# Reading an antibody interface with a DUF1318 protein

A lysine projects from a helix of the target, a DUF1318 domain-containing protein from Dissulfuribacter thermophilus, toward two aspartates of an antibody Fv. Structures and binding effects alike are predictions here, not measurements.

Target: MFFVGMNYSAFAVDPIKEAKARMLKRIPAILELKQKGIVGENNRGFLELIRQDKRAKKLVDDENRDRRIIYAFISKQQGVSIDVVERLRAKQIRHKARPGEWLQDQTGRWYKKR

Starting Fv: VH: QVQLQESGPGLVAPSQSLSITCTVSGFSLSNSVVNWVRQPPGKGLEWLGMIEKIGSTTYNSALKSRLSISKDNSKSQVFLKMNSLHTDDTARYYCARSQDFYLAYWGQGTTVTVSS VL: DIVLTQSPASLSASVGETVTITCRASGNIDDDLAWYQQKQGKSPQLLVYYASKLADGVPSRFSGSGSGTQYSLKINSLQPDDFGSYYCQHFYEPPYTFGGGTKLEIK

Modelled complex:
């Protein structure tokens, strides 16, 4: 969904701040789903279902929507393509992931972090 | 375009094992969920099981002890094995790829007859 | 395991009539239901997903409805091409079982 806003002070909401706030609130649920092996981190910096789970799909879709907002902002701010932002974020996520989490390598193969 | 094609033995004797291959194209098997479904002649559809991206499997509860699903991502192939065949296992066997859980893409199926 | 019970098992109707096929689940499936059409000698084709959403290319005379444990497929203004078998399937939790099917015959 594209943000289209009117410039009223009552509607001067920072979409980046809002996206970050929602992402922060989701962290415990994401960690639980990762630990259960239901979701993993793909090679483009997005969550992806490892096992089919309806409840997890809604959370994944919501989180990825917010991540796209953040990646688009970084892309504009730094003057690089969104593809570059996504790949760099994926690399950071793979580096910081906990042992046992599902990750996707550059060739598209899924593996468990050691 | 997404394609799935089943290949099986046609005729198999009772008590033997069935092996069917689903060859896929137009999508990445390593990032997809593939299901197996069968249909006895003149009867309804029966879900057999699925294999998920990382190779984990789930099976129909009534058939679980006789079924094995595996895949080879490098060959774009999914395999169904069923042991201890009965004549009641005579059916058309399909593979189907999920789209957001739902079976949106089906192969044409292959008929397997279990007979002496 | 969740069991889907379809009714009727078979149905005869004339071209131009409206028919309704039902699918009852043994427990709540929260709209995680699909409908498939299978014409004689062909593979099944997805008609409806999420209980009420039409798959691409499906004519608007088809509609799905229901919630909880009770779901229906309605076919308005039956065409000769609509005869065949219809199946529901749930995706609430594995195993993803099918209903027993409904055979639709044109009078």
């Amino acid at each position: 969904m594209f943000f289209v806003g009117m410039n009223y002070s009552a509607f001067a909401v920072d979409p980046i701040k809002e996206a970050k706030a929602r992402m922060l609130k989701r962290i415990p649920a994401i960690l639980e789903l990762k630990q259960k092996g239901i979701v993993g981190e793909n090679n483009r910096g997005f969550l992806e279902l490892i096992r089919q789970d309806k409840r997890a799909k809604k959370l994944v879709d919501d989180e990825n929507r917010d991540r796209r907002i953040i990646y688009a902002f970084i892309s504009k701010q730094q003057g690089v393509s969104i593809d570059v932002v996504e790949r760099l974020r994926a690399k950071q996520i793979r580096h910081k992931a906990r042992p046992g989490e599902w990750l996707q390598d550059q060739t598209g193969r899924w593996y468990k972090k050691r | 375009q997404v394609q799935l094609q089943e290949s099986g033995p046609g005729l198999v004797a009772p008590s033997q094992s069935l092996s069917i291959t689903c060859t896929v194209s137009g999508f990445s098997l390593s990032n997809s969920v593939v299901n197996w479904v069968r249909q006895p002649p003149g009867k309804g559809l029966e879900w057999l099981g699925m294999i998920e991206k990382i190779g984990s499997t789930t099976y129909n509860s009534a058939l679980k002890s006789r079924l094995s699903i595996s895949k080879d991502n490098s060959k774009s192939q999914v395999f169904l094995k069923m042991n201890s065949l009965h004549t009641d296992d005579t059916a058309r066997y399909y593979c189907a790829r999920s789209q957001d859980f739902y079976l949106a893409y089906w192969g044409q199926g292959t008929t397997v007859t279990v007979s002496s | 395991d969740i069991v889907l019970t379809q009714s009727p098992a078979s149905l005869s109707a004339s071209v131009g009539e409206t028919v309704t096929i039902t699918c009852r689940a043994s427990g709540n499936i929260d709209d995680d239901l699909a409908w498939y059409q299978q014409k004689q000698g062909k593979s099944p084709q997805l008609l409806v997903y999420y209980a009420s959403k039409l798959a691409d290319g499906v004519p608007s005379r088809f509609s799905g409805s229901g919630s909880g444990t009770q779901y229906s497929l309605k076919i308005n203004s039956l065409q000769p091409d609509d005869f065949g078998s219809y199946y529901c399937q749930h995706f609430y939790e594995p195993p993803y079982t099918f209903g027993g099917g409904t055979k639709l015959e044109i009078k």

HC and LC mark the antibody's heavy and light chains, each numbered sequentially; residues without either label are the target's. That lysine is K54, and its partners are LC D30 and LC D32. The heavy chain covers the stretch from E48 to K57 and reaches W102 and W110. Each candidate is compared with the template, the best design so far.

## 1. HC positions 54 and 102

What comes of I to Q at HC position 54, with Y to I at HC position 102? The candidate scores far below the template. HC I54, in CDR-H2, lies against I50 and W102, while HC Y102, in CDR-H3, has no lasting contact. A polar amide may suit that hydrophobic patch poorly, but the new complex cannot be modelled reliably, and either edit could be responsible.

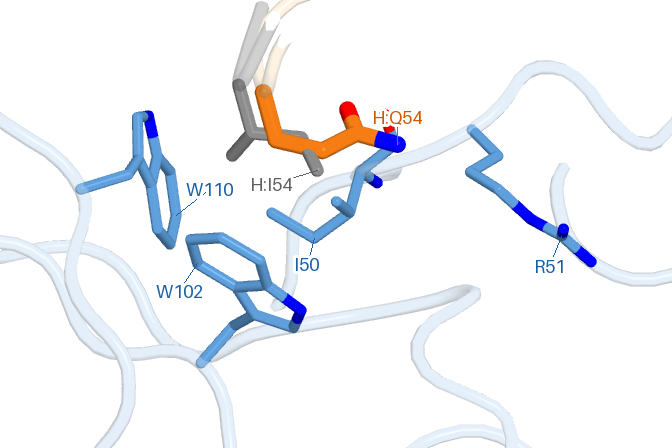
I to Q at HC position 54 near I50, R51, W102 and W110, with the old side chain gray, the new one orange and target residues blue. Dashes in these pictures mark polar contacts in a single prediction; the text counts only contacts that most of the models share.

## 2. LC position 92

How does Y to S at LC position 92 fare? Predicted binding is stronger, and this becomes the template. The CDR-L3 tyrosine makes no consistent contact, whereas serine grazes K54, and HC F101 now also meets that lysine. Removing the ring may give K54 room to settle.

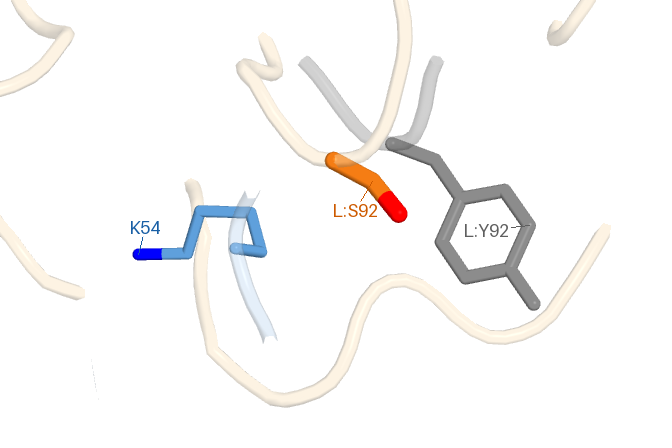
Y to S at LC position 92, beside K54.

## 3. HC position 54 and LC position 50

What about I to V at HC position 54, with Y to D at LC position 50? The pair is superior by the score, and both edits are kept. Valine retains I50 and W102 and adds W110. In CDR-L2, aspartate forms a salt bridge with K54, which tyrosine only brushed, and HC Y102 gains a hydrogen bond to the same lysine. Either edit could supply the benefit.

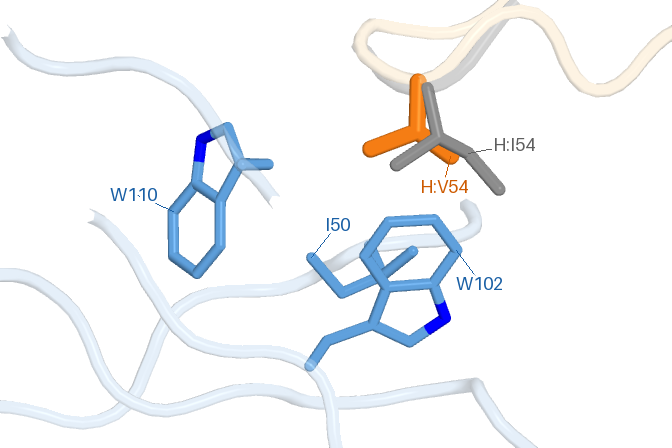
I to V at HC position 54, with I50, W102 and W110.

## 4. HC position 56

Does S to T at HC position 56 matter? The score is about level, so the template stays. Threonine, one methyl larger, turns a glancing CDR-H2 contact with R51 into a fuller one, apparently to little effect.

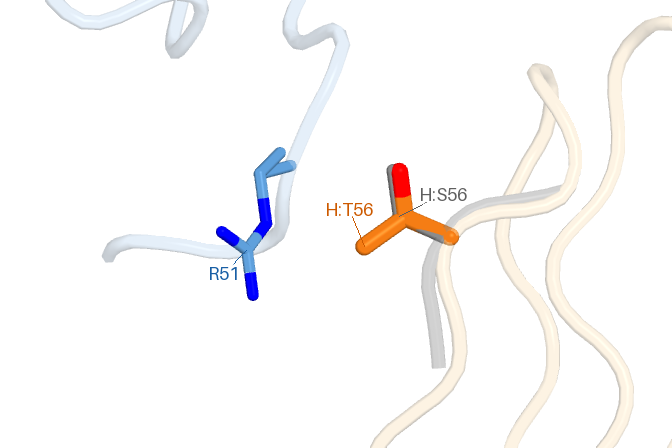
S to T at HC position 56, beside R51.

## 5. HC position 52

What follows from E to K at HC position 52? Predicted binding is far weaker. The CDR-H2 glutamate rests against R51 and hydrogen-bonds to the backbone of Q52. Lysine yields no trustworthy structure, but it plausibly forfeits that bond and puts a positive charge beside the arginine.

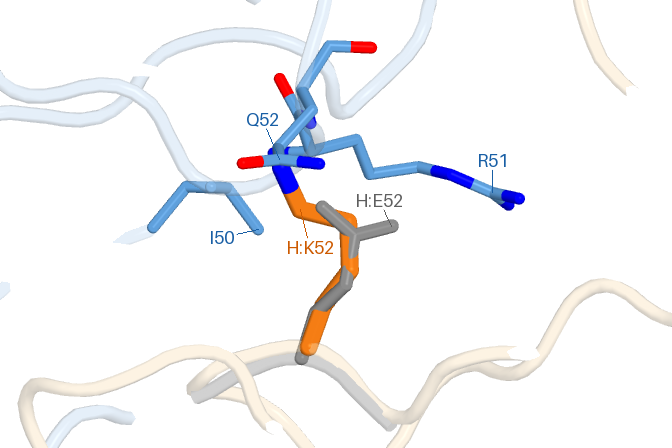
E to K at HC position 52, overlaid on the template's pose near I50, R51 and Q52.

## 6. HC positions 53 and 101

Where do K to D at HC position 53 and F to I at HC position 101 lead? Together they are far inferior by the score. HC K53 has a salt bridge with E48 and a hydrogen bond to the L49 backbone; HC F101 fits against L49, Q52, D53, K54 and K57. Aspartate could repel E48, and isoleucine lacks the ring's broad face. The candidate's placement is uncertain, and the two effects cannot be separated.

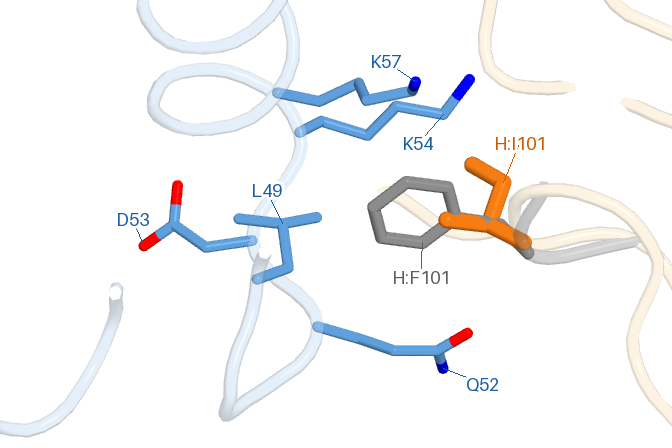
F to I at HC position 101, overlaid on the template's pose among L49, Q52, D53, K54 and K57.

## 7. HC position 58 and LC position 32

What happens with T to S at HC position 58 and D to F at LC position 32? The candidate scores above the template and replaces it. HC position 58 only skims R51, before and after. In CDR-L1, phenylalanine gives up a salt bridge with K54 but lies against both K54 and K57, whose long carbon chains can suit a ring.

K54 also changes partners, bonding to LC D30 and LC S92 in place of LC D50 and HC Y102, while HC D100 settles against K57. The ring looks the likelier cause, though neither edit is tested alone.

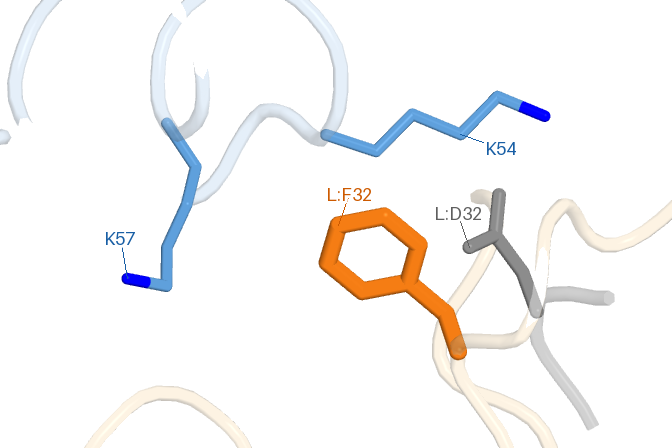
D to F at LC position 32, with K54 and K57.

## 8. LC position 96

What does Y to L at LC position 96 do? It makes predicted binding much weaker. The CDR-L3 tyrosine hydrogen-bonds to Q52, which leucine, shorter and without a hydroxyl, hardly reaches. The bond from LC S92 to K54 also disappears, suggesting that the tyrosine helps position its loop.

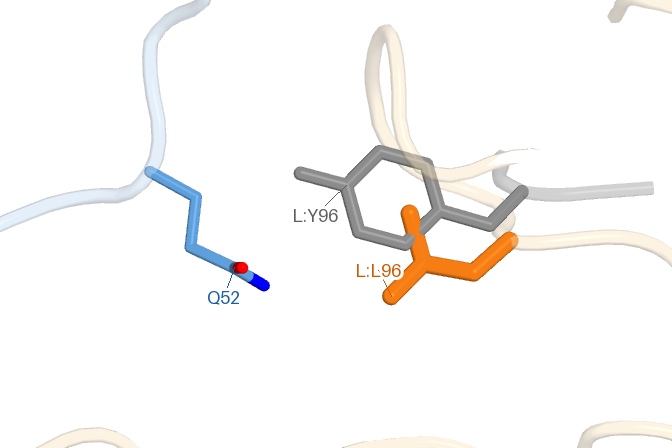
Y to L at LC position 96, beside Q52.

## 9. LC position 50

And D to Y at LC position 50, which restores the starting residue? This is superior by the score and is carried forward. Neither side chain holds a stable target contact in this setting. Elsewhere, LC D30 draws against K54, and HC E52 loses a salt bridge with R51. These shifts do not clearly explain the gain, though an aspartate that has lost its partner may be a liability.

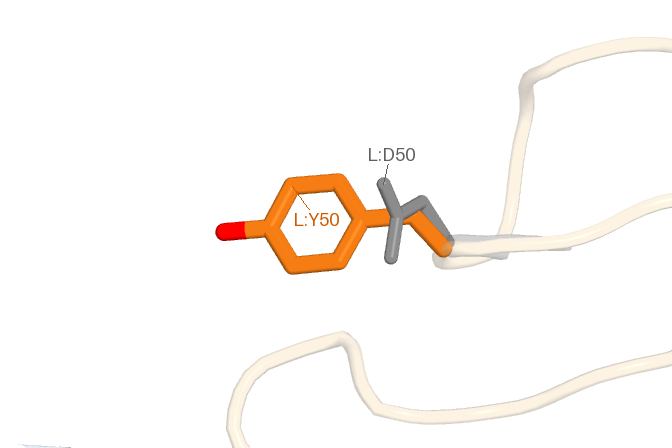
D to Y at LC position 50, with no target residue near enough to draw.

## 10. HC position 31 and LC position 96

How do N to D at HC position 31 and Y to Q at LC position 96 compare? They score below the template. The CDR-H1 aspartate keeps asparagine's hydrogen bond to W110 but brings a like charge near E48. Glutamine, like leucine before it, fails to keep the bond to Q52. HC M50 replaces HC V33 against Q52, and HC K53 meets W110. Repulsion and the lost bond may both contribute.

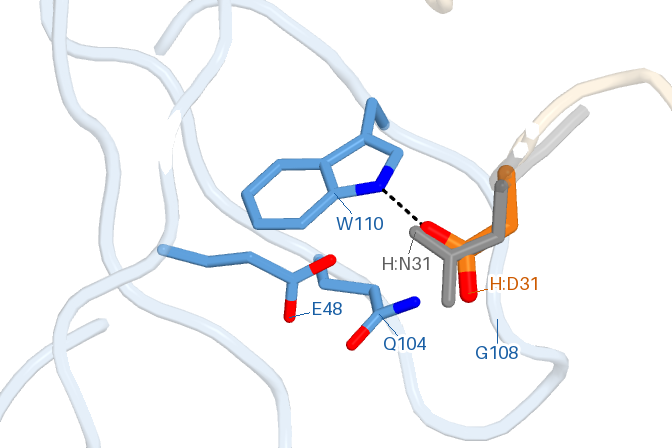
N to D at HC position 31, with E48, Q104, G108 and W110.

## 11. HC position 31

What of N to S at HC position 31, on its own? Predicted binding is essentially unchanged, and the template stands. Serine loses the hydrogen bond to W110 and makes only faint contact with Q104, G108 and W110, so that bond seems dispensable.

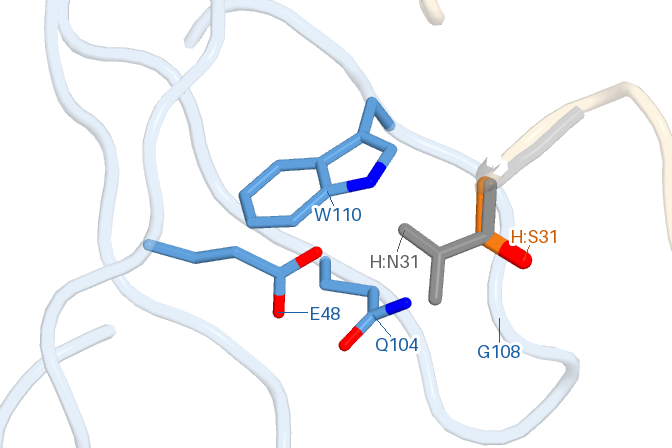
N to S at HC position 31, with E48, Q104, G108 and W110.

## 12. HC position 53

What is the effect of K to L at HC position 53? The candidate is inferior by the score. Leucine lies against E48 and W110 but makes neither the salt bridge with E48 nor the bond to the L49 backbone. HC S30 gains hydrogen bonds to G108 and W110, and HC N31 switches from W110 to Q104. These apparently cannot replace the lysine's charged tip.

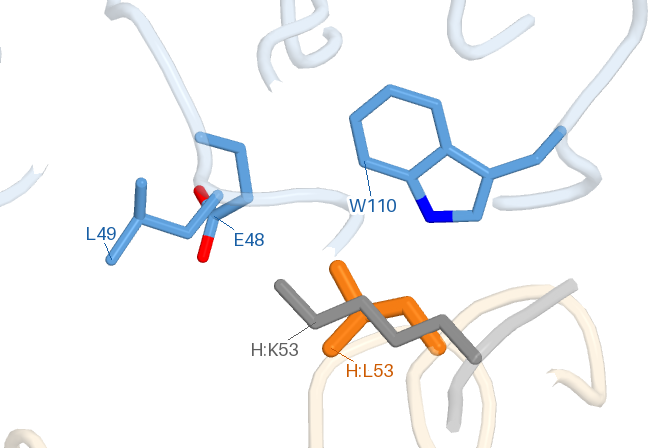
K to L at HC position 53, with E48, L49 and W110.

## 13. LC position 92

What does S to E at LC position 92 bring? Predicted binding is far weaker. Glutamate presses against K54 and trades serine's hydrogen bond for a salt bridge, so the contacts alone do not explain the loss. Since serine also scores above tyrosine, this spot may favor a small side chain.

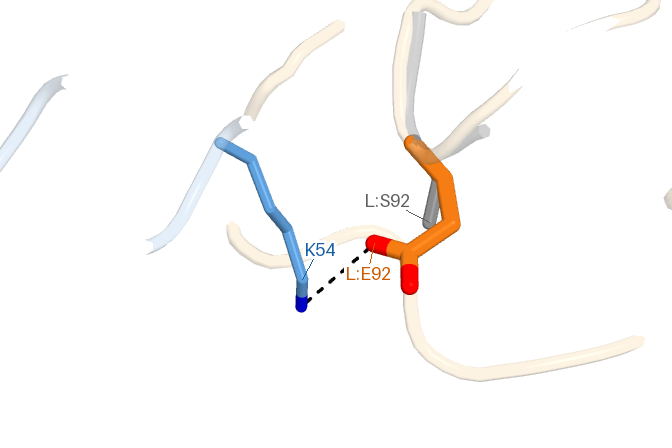
S to E at LC position 92, beside K54.

## 14. LC position 32

How does F to Y at LC position 32 turn out? The two score about the same, and phenylalanine remains. Tyrosine stays against K54 and adds a hydrogen bond to its backbone but loses contact with K57, possibly an even exchange.

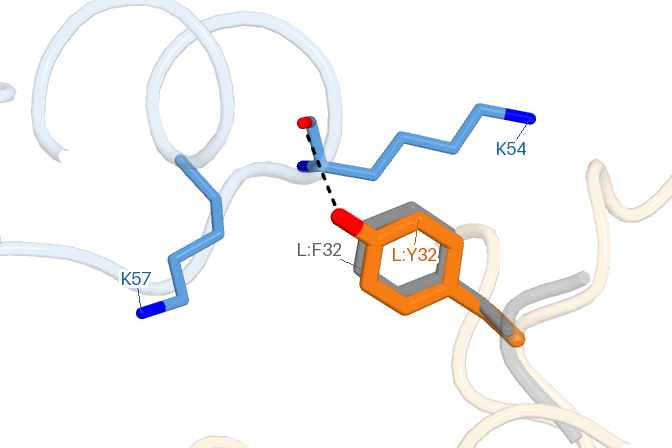
F to Y at LC position 32, with K54 and K57.

## 15. HC position 101

And the same edit, F to Y, at HC position 101? It scores far below the template. The CDR-H3 ring keeps L49, Q52, D53 and K57 and gains a hydrogen bond to the D53 backbone, while HC V33 loses contact with Q52. Accommodating the hydroxyl may disturb a snug fit, although the contacts say little about why the drop is so large.

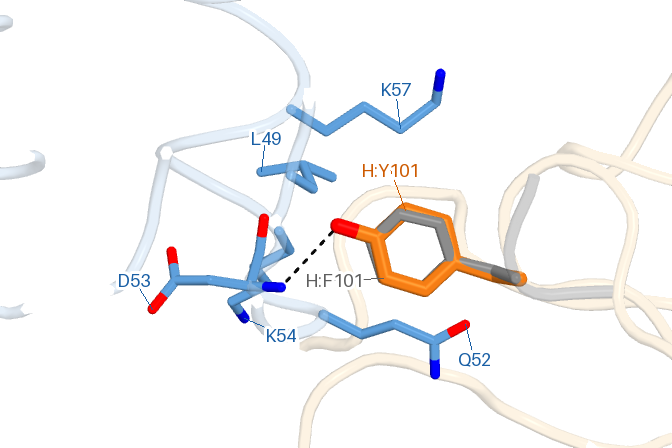
F to Y at HC position 101, among L49, Q52, D53, K54 and K57.

## What does this target want?

The best design is candidate 9. It carries I to V at HC position 54, T to S at HC position 58, D to F at LC position 32 and Y to S at LC position 92. It scores far above the start, and its interface is modelled with confidence.

Final Fv: VH: QVQLQESGPGLVAPSQSLSITCTVSGFSLSNSVVNWVRQPPGKGLEWLGMIEKVGSTSYNSALKSRLSISKDNSKSQVFLKMNSLHTDDTARYYCARSQDFYLAYWGQGTTVTVSS VL: DIVLTQSPASLSASVGETVTITCRASGNIDDFLAWYQQKQGKSPQLLVYYASKLADGVPSRFSGSGSGTQYSLKINSLQPDDFGSYYCQHFSEPPYTFGGGTKLEIK

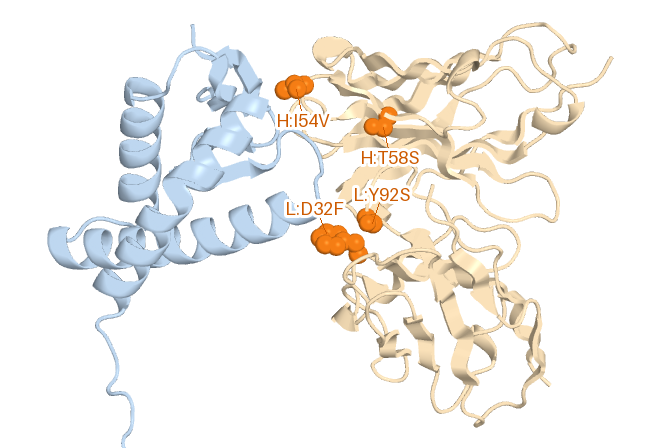
The final complex, with the target pale blue, the binder pale orange and side chains that differ from the start as orange spheres.

On the heavy chain, the predictions favor phenylalanine at HC 101, glutamate at HC 52 beside R51, and lysine at HC 53 facing E48. A compact hydrophobic side chain at HC 54 suits I50, W102 and W110. HC D100 pairs with K57 and HC V33 meets Q52, though neither is varied. HC 31 and HC 56 tolerate small, neutral swaps.

On the light chain, they favor tyrosine at LC 96 to reach Q52, and a mixed setting for K54: the existing aspartate at LC 30, an aromatic ring at LC 32 and a small serine at LC 92.

They disfavor like charges near R51 or E48, a hydroxyl on the HC 101 ring, and further acids at LC 50 or LC 92. On this surface, an extra salt bridge or hydrogen bond does not by itself mean stronger predicted binding.